A minibinder against a DNA methyltransferase repair protein

The target was a methylated-DNA--[protein]-cysteine S-methyltransferase from Chloroflexota, a type of protein that repairs DNA by transferring a methyl group from a damaged base to one of its own cysteines.

The target sequence, which may represent a single domain, was: MMRILLPNEERLAEAVPFQAPPAAISQLSEDLRRFLEGEPITFTLDLLALESCSPFQQSVLVAESRVPRGCVTTYGKIAAHLGAPLAARAVGGALARNPFPIIIPCHRAIRSDRHLGGFRGGLAMKRQLLALEGVPISNDGRVLVERLHYA

The starting minibinder, 72 residues long, was: MSEEEKAEKLLKKYRKEADKIVKKFQKKVKKAGGGDEKLKKKLIQAMGYAAMINESDDPKEAKKLLEEAEKI

In silico complex, binder last:
Amino acid sequence: MMRILLPNEERLAEAVPFQAPPAAISQLSEDLRRFLEGEPITFTLDLLALESCSPFQQSVLVAESRVPRGCVTTYGKIAAHLGAPLAARAVGGALARNPFPIIIPCHRAIRSDRHLGGFRGGLAMKRQLLALEGVPISNDGRVLVERLHYA
Amino acid sequence: MSEEEKAEKLLKKYRKEADKIVKKFQKKVKKAGGGDEKLKKKLIQAMGYAAMINESDDPKEAKKLLEEAEKI
Repeated sequence: MMRILLPNEERLAEAVPFQAPPAAISQLSEDLRRFLEGEPITFTLDLLALESCSPFQQSVLVAESRVPRGCVTTYGKIAAHLGAPLAARAVGGALARNPFPIIIPCHRAIRSDRHLGGFRGGLAMKRQLLALEGVPISNDGRVLVERLHYA
Repeated sequence: MSEEEKAEKLLKKYRKEADKIVKKFQKKVKKAGGGDEKLKKKLIQAMGYAAMINESDDPKEAKKLLEEAEKI
């Protein structure tokens, strides 16, 4: 059995505004469980404390949040989308420090050579999340999609 | 001065110049009250290039990135 670790509720409380209603936090926790069970959940950013992130990190996280389930992008494609095409490593760093994994789907950003790159929850979890979303990965660890989001 | 010391001195210089560009746009965005989307985009671009320059250990790479930031 593959082990998928959810963010605990303490981490969810740290990721949302201090004044968020308890029912909204409980609903977000339930939506995360349903997502991991394979349901096509779409998360909103309304509860996330994005203002605590730098403007650059916010812009990277927002751009990544728009990558649909079943799609991937590259760090370079995000950098170009933001108007700084030479800043792919800075984009990768911002995603590696994503405080809202899954809700902001940083597992959907990969390297230009189609290898997975890093993920805050580890590469095994990144593979599991992509597989759950129907994204094929080759035996040598490359993502097998024809089109990249932000292409 | 060794070649390594020359490289470190250049990197420190370029990082300071990148920081000045970021601070320039931060002040402009604050002065505009956060309502100028074009200024916000320029700030984001400057911060992306500054992050790259700050992590670079190659003065030629850092200078190229600084030149891109100066075009913003």

The site on the target comprised two stretches of helix and loop. One contained S54, P55, F56 and S59, and the other ran from L82 to A90, with R97 further along. The surface was largely nonpolar, but its two arginines gave it positive charge.

The binder approached with its second and third helices. From the second, I44 and M47 met the target's first stretch, while Q45, Y49 and M52 lay along the other. From the third, E61 paired with target R89, and L65 and E68 rested against target L86. Each design was made from, and compared with, the best one so far, here called the reference. All structures and changes in binding were computed, and none was measured.

The replacement E61N, in the binder's third helix, was predicted to impair binding. The glutamate had formed a salt bridge with target R89, whereas the asparagine variant could not be placed on the target with confidence. Asparagine is shorter and uncharged, so loss of the ion pair was a reasonable explanation. The starting design remained the reference.

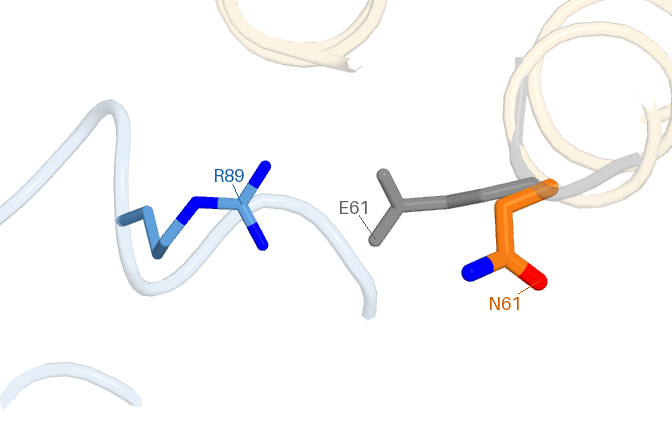
E61N laid onto the reference pose near target R89, with the old side chain in gray, the new one in orange and the target residue in blue. Each close-up shows one of several predicted models, with close polar atoms joined by dashes; the text follows the consensus of the predictions, so the two can differ.

The binder bearing Q45F and M52Q was predicted to underperform the reference by a wide margin. Q45 had touched target G83 and hydrogen-bonded to its backbone, and M52 had lain against target A87, R89 and A90. No reliable binding mode emerged for the variant. Phenylalanine cannot supply that hydrogen bond, and glutamine is more polar than methionine, but the cost could not be assigned to either replacement alone.

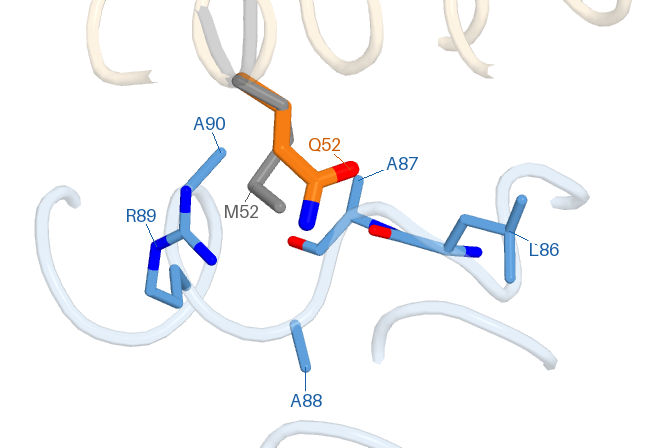
M52Q laid onto the reference pose, with target L86, A87, A88, R89 and A90.

With I44M, binding was expected to decrease sharply. The isoleucine had contacted target S59 from the second helix, and with methionine the position of the binder became uncertain. Both side chains are hydrophobic, which suggested that the greater length or flexibility of methionine was the difficulty.

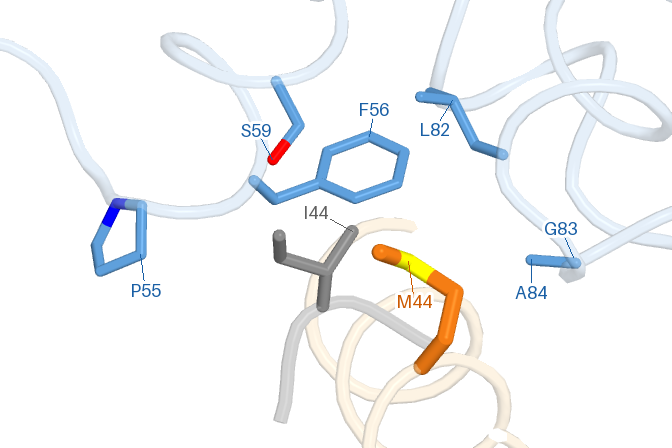
I44M with target P55, F56, S59, L82, G83 and A84.

For the Q45E design, predicted affinity fell far below that of the reference, and the complex was poorly defined. Glutamate has nearly the shape of glutamine, but it is charged and cannot donate a hydrogen bond. It may therefore have been a poor partner for the target backbone at G83, where the amide had bonded.

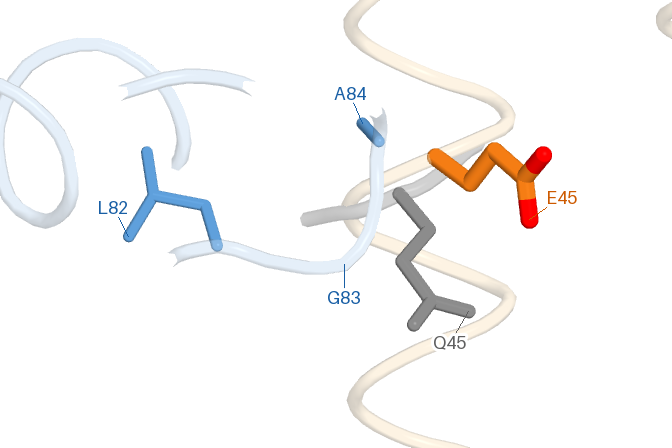
Q45E beside target L82, G83 and A84.

A51I, in the second helix, was predicted to improve binding. Alanine had only grazed target A90, while isoleucine rested against both A90 and F56. The larger side chain appeared to fill unused space between the two stretches of the site. This design became the reference.

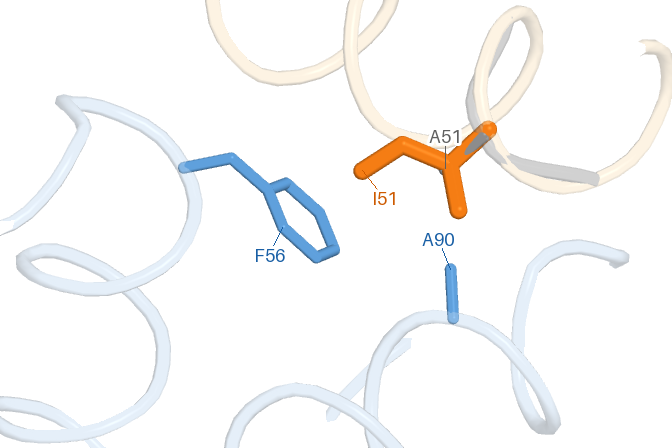
A51I with target F56 and A90.

The binder carrying Q45K and Y49F was predicted to perform far worse than the new reference. There, Q45 had touched target G83, and Y49 had covered the target loop at A84, L86 and A87. The variant had no dependable placement. One replacement added a positive charge and the other removed a hydroxyl group, and this design did not separate their effects.

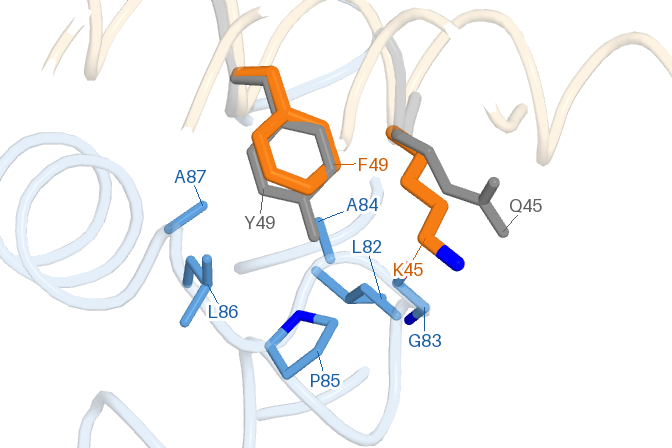
Q45K and Y49F laid onto the reference pose, with target L82, G83, A84, P85, L86 and A87.

When I44M was made again, now alongside I51, binding was expected to drop steeply. I44 contacted target P55, F56 and S59 in this reference, and the methionine variant again gave no convincing complex. The same result in two backgrounds strengthened the inference that a long side chain did not suit this position.

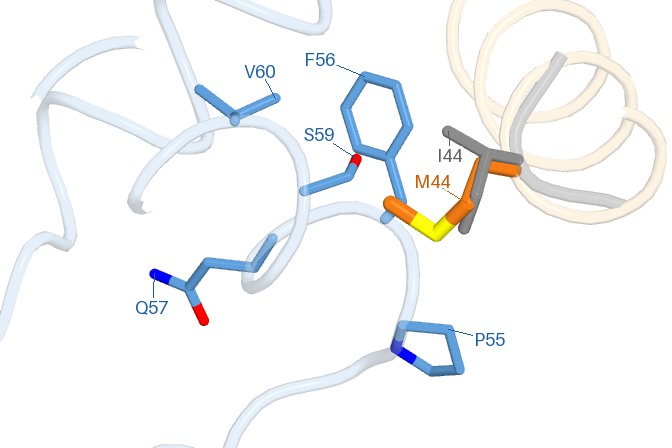
I44M laid onto the reference pose, with target P55, F56, Q57, S59 and V60.

For E61D, computed affinity fell relative to the reference. The salt bridge to target R89 was lost, the aspartate found no lasting contact, and the binder shifted on the target. Since aspartate retains the charge but is one methylene group shorter, the ion pair seemed to depend on reach as well as charge.

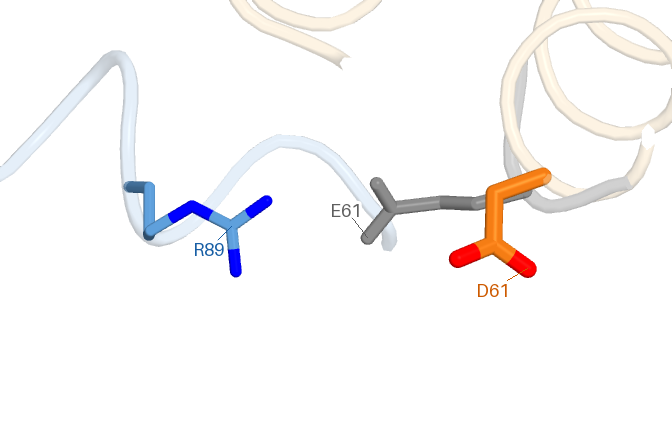
E61D with target R89.

E61I was expected to impair binding severely. A branched hydrocarbon took the place of the carboxylate that had paired with target R89, and the binder no longer had a well-defined position. Isoleucine offers an arginine neither an opposite charge nor a side-chain hydrogen bond, which could account for the loss.

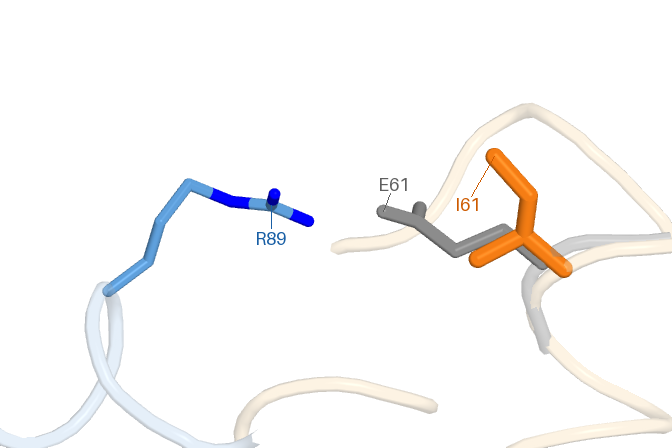
E61I laid onto the reference pose near target R89.

The binder bearing L65E was predicted to fall far short of the reference. L65, in the third helix, had made a hydrophobic contact with target L86, and the variant could not be reliably positioned. A carboxylate pressed against leucine would give up water without gaining a polar partner, a plausible source of the penalty.

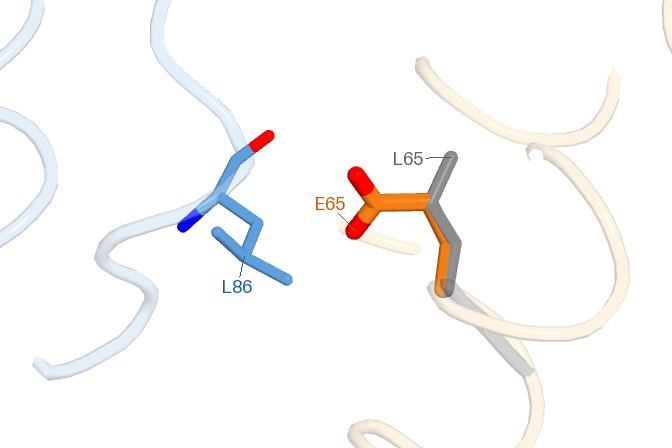
L65E laid onto the reference pose near target L86.

With E68K, binding was expected to decrease greatly. E68 had leaned on target L86, and the lysine variant yielded no trustworthy arrangement. That contact alone did not explain the result, since lysine also has methylene groups to lay against a leucine. Reversing the charge near an arginine-bearing site may have contributed.

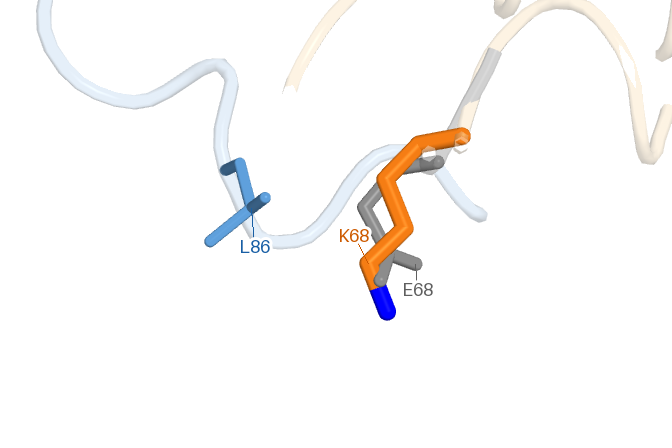
E68K with target L86.

For the I44V design, predicted affinity rose. Valine kept the contacts of isoleucine with target P55, F56 and S59, and the neighboring binder residue L43 gained a contact with P55. Removing one carbon while preserving the branched shape may have let the second helix settle more closely. V44 joined I51 in the reference.

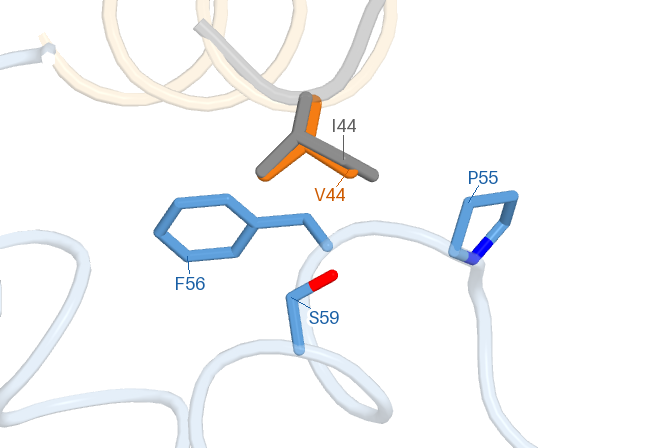
I44V with target P55, F56 and S59.

V44N was predicted to cause a large loss of binding. Valine had fitted against target P55, F56 and S59, whereas asparagine left the binding mode unresolved. The two residues are similar in size, so the likelier fault was a polar amide facing the nonpolar proline and phenylalanine rings.

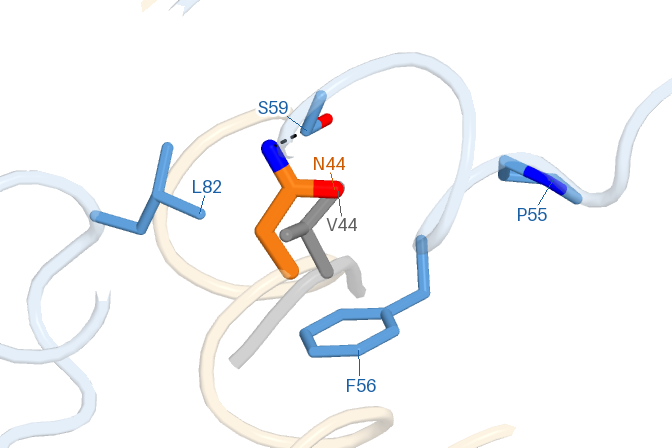
V44N with target P55, F56, S59 and L82.

The binder with Y49F alone was computed to underperform the reference greatly. Tyrosine had lain across target A84, L86 and A87, and without its hydroxyl group no secure placement was found. Those contacts did not explain the loss, because phenylalanine keeps the ring and no hydrogen bond from Y49 to the target had been identified.

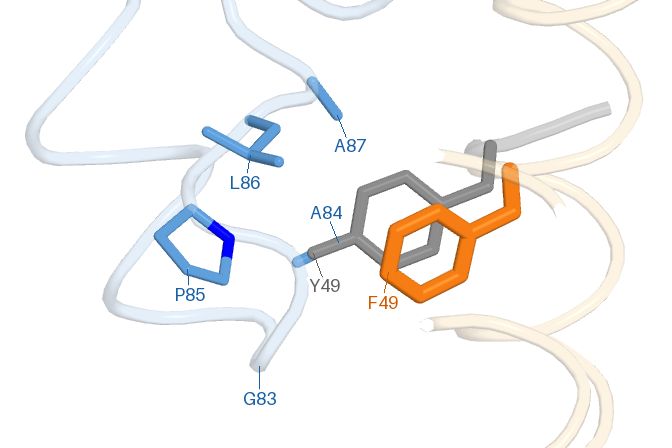
Y49F with target G83, A84, P85, L86 and A87.

Once E55F and E61D were introduced together, binding was expected to decline sharply. E55, in the second helix, had made no persistent contact with the target, while E61 had paired with target R89. The geometry of the new complex was uncertain. E61D had already been unfavorable alone, but in an earlier reference, so the share due to E55F remained unclear.

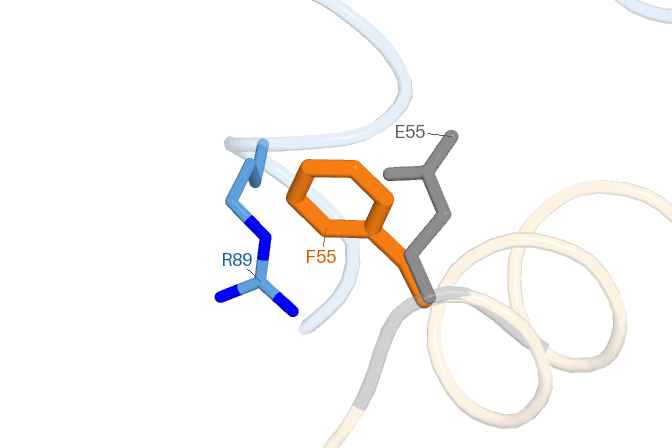
E55F laid onto the reference pose, with target R89.

For E61Q, modelled affinity fell steeply, and no reliable complex replaced the one with a salt bridge to target R89. Glutamine preserves the length of glutamate without its charge, just as aspartate had preserved the charge without the length. Together these designs suggested that position 61 needed both.

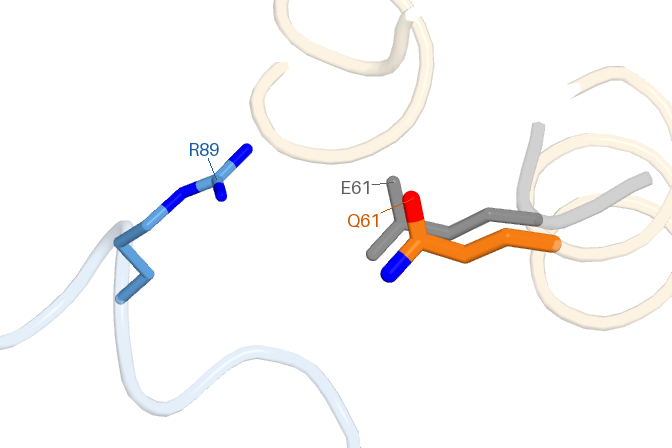
E61Q with target R89.

I51E was predicted to improve binding. Isoleucine had touched target F56 and A90. Glutamate gave up F56, stayed against A90 and formed a salt bridge with target R97. Its methylene groups apparently preserved some of the packing that alanine had lacked, while the ion pair may have more than repaid the lost contact. E51 was carried forward with V44.

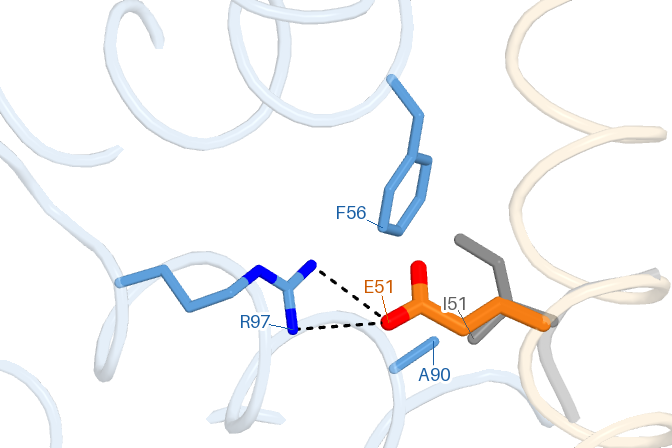
I51E with target F56, A90 and R97.

The binder bearing I21V and L65I was predicted to outperform the reference. Position 21, in the first helix, had no sustained target contact before or after. L65 by now only brushed target L86, and isoleucine restored the packing, although binder M47 lost its contact with target F56. A better fit at L86 was a plausible cause, but an effect of V21 within the binder could not be excluded. Both replacements were kept.

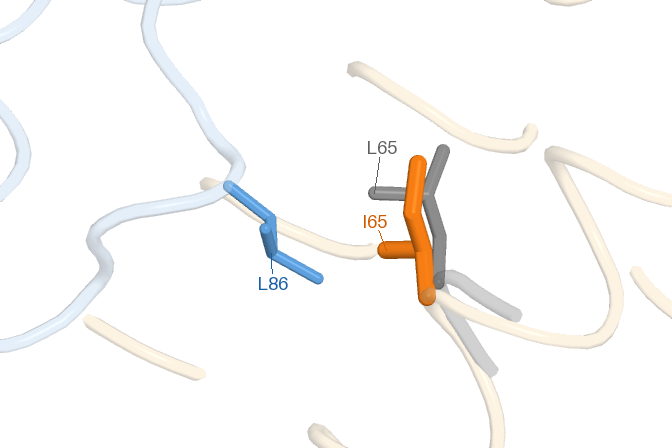
L65I with target L86.

With E68F, binding was expected to fall far below that of the reference. Glutamate had rested against target L86, and the phenylalanine variant could not be placed with confidence. Although an aromatic ring can pack well against leucine, it may have been too bulky here, or the negative charge, also lost in E68K, may have mattered. E68 was retained.

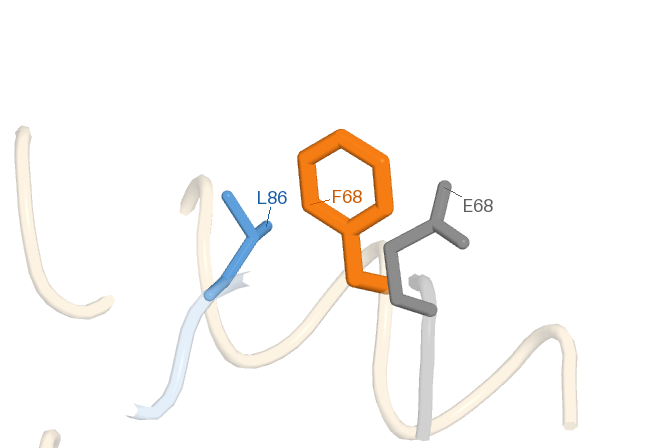
E68F with target L86.

The best design overall carried I21V, I44V, A51E and L65I. It was predicted to bind far better than the starting design, and its interface was modelled with confidence.

Its sequence was: MSEEEKAEKLLKKYRKEADKVVKKFQKKVKKAGGGDEKLKKKLVQAMGYAEMINESDDPKEAKKILEEAEKI

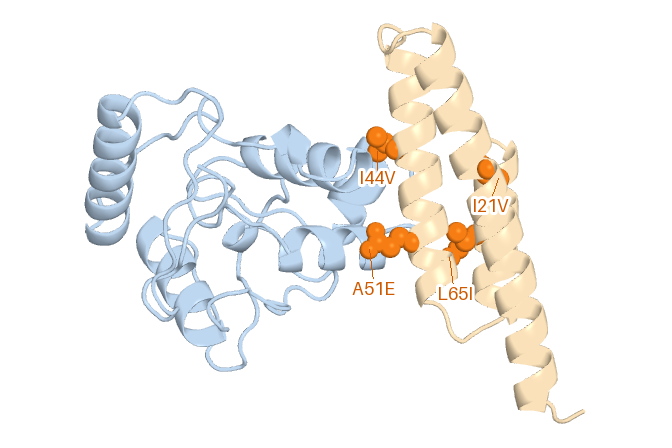
The final complex, with the target in pale blue, the binder in pale orange and the side chains that differ from the start as orange spheres.

The predictions favored a binder that fitted closely over the nonpolar parts of the site and met each arginine with a glutamate. At binder position 44, facing target P55, F56 and S59, they preferred a small, branched hydrophobic residue, with valine ahead of isoleucine. At position 51, glutamate reaching target R97 surpassed both isoleucine and alanine. At position 61, glutamate paired with target R89 was preferred to every alternative tried.

Along target residues 82 to 90, the favored design kept Q45, now hydrogen-bonded to the backbone of target L82, and surrounded target L86 with Y49, a hydrophobic I65 and E68. Binder M52 covered target A87, R89 and A90, and binder M47 touched target P55, although neither methionine was tested alone. The predictions weighed against a long or polar side chain at 44, a negative charge at 45, removal of the hydroxyl at 49, a shorter or neutral residue at 61, an acid at 65, and lysine or phenylalanine at 68.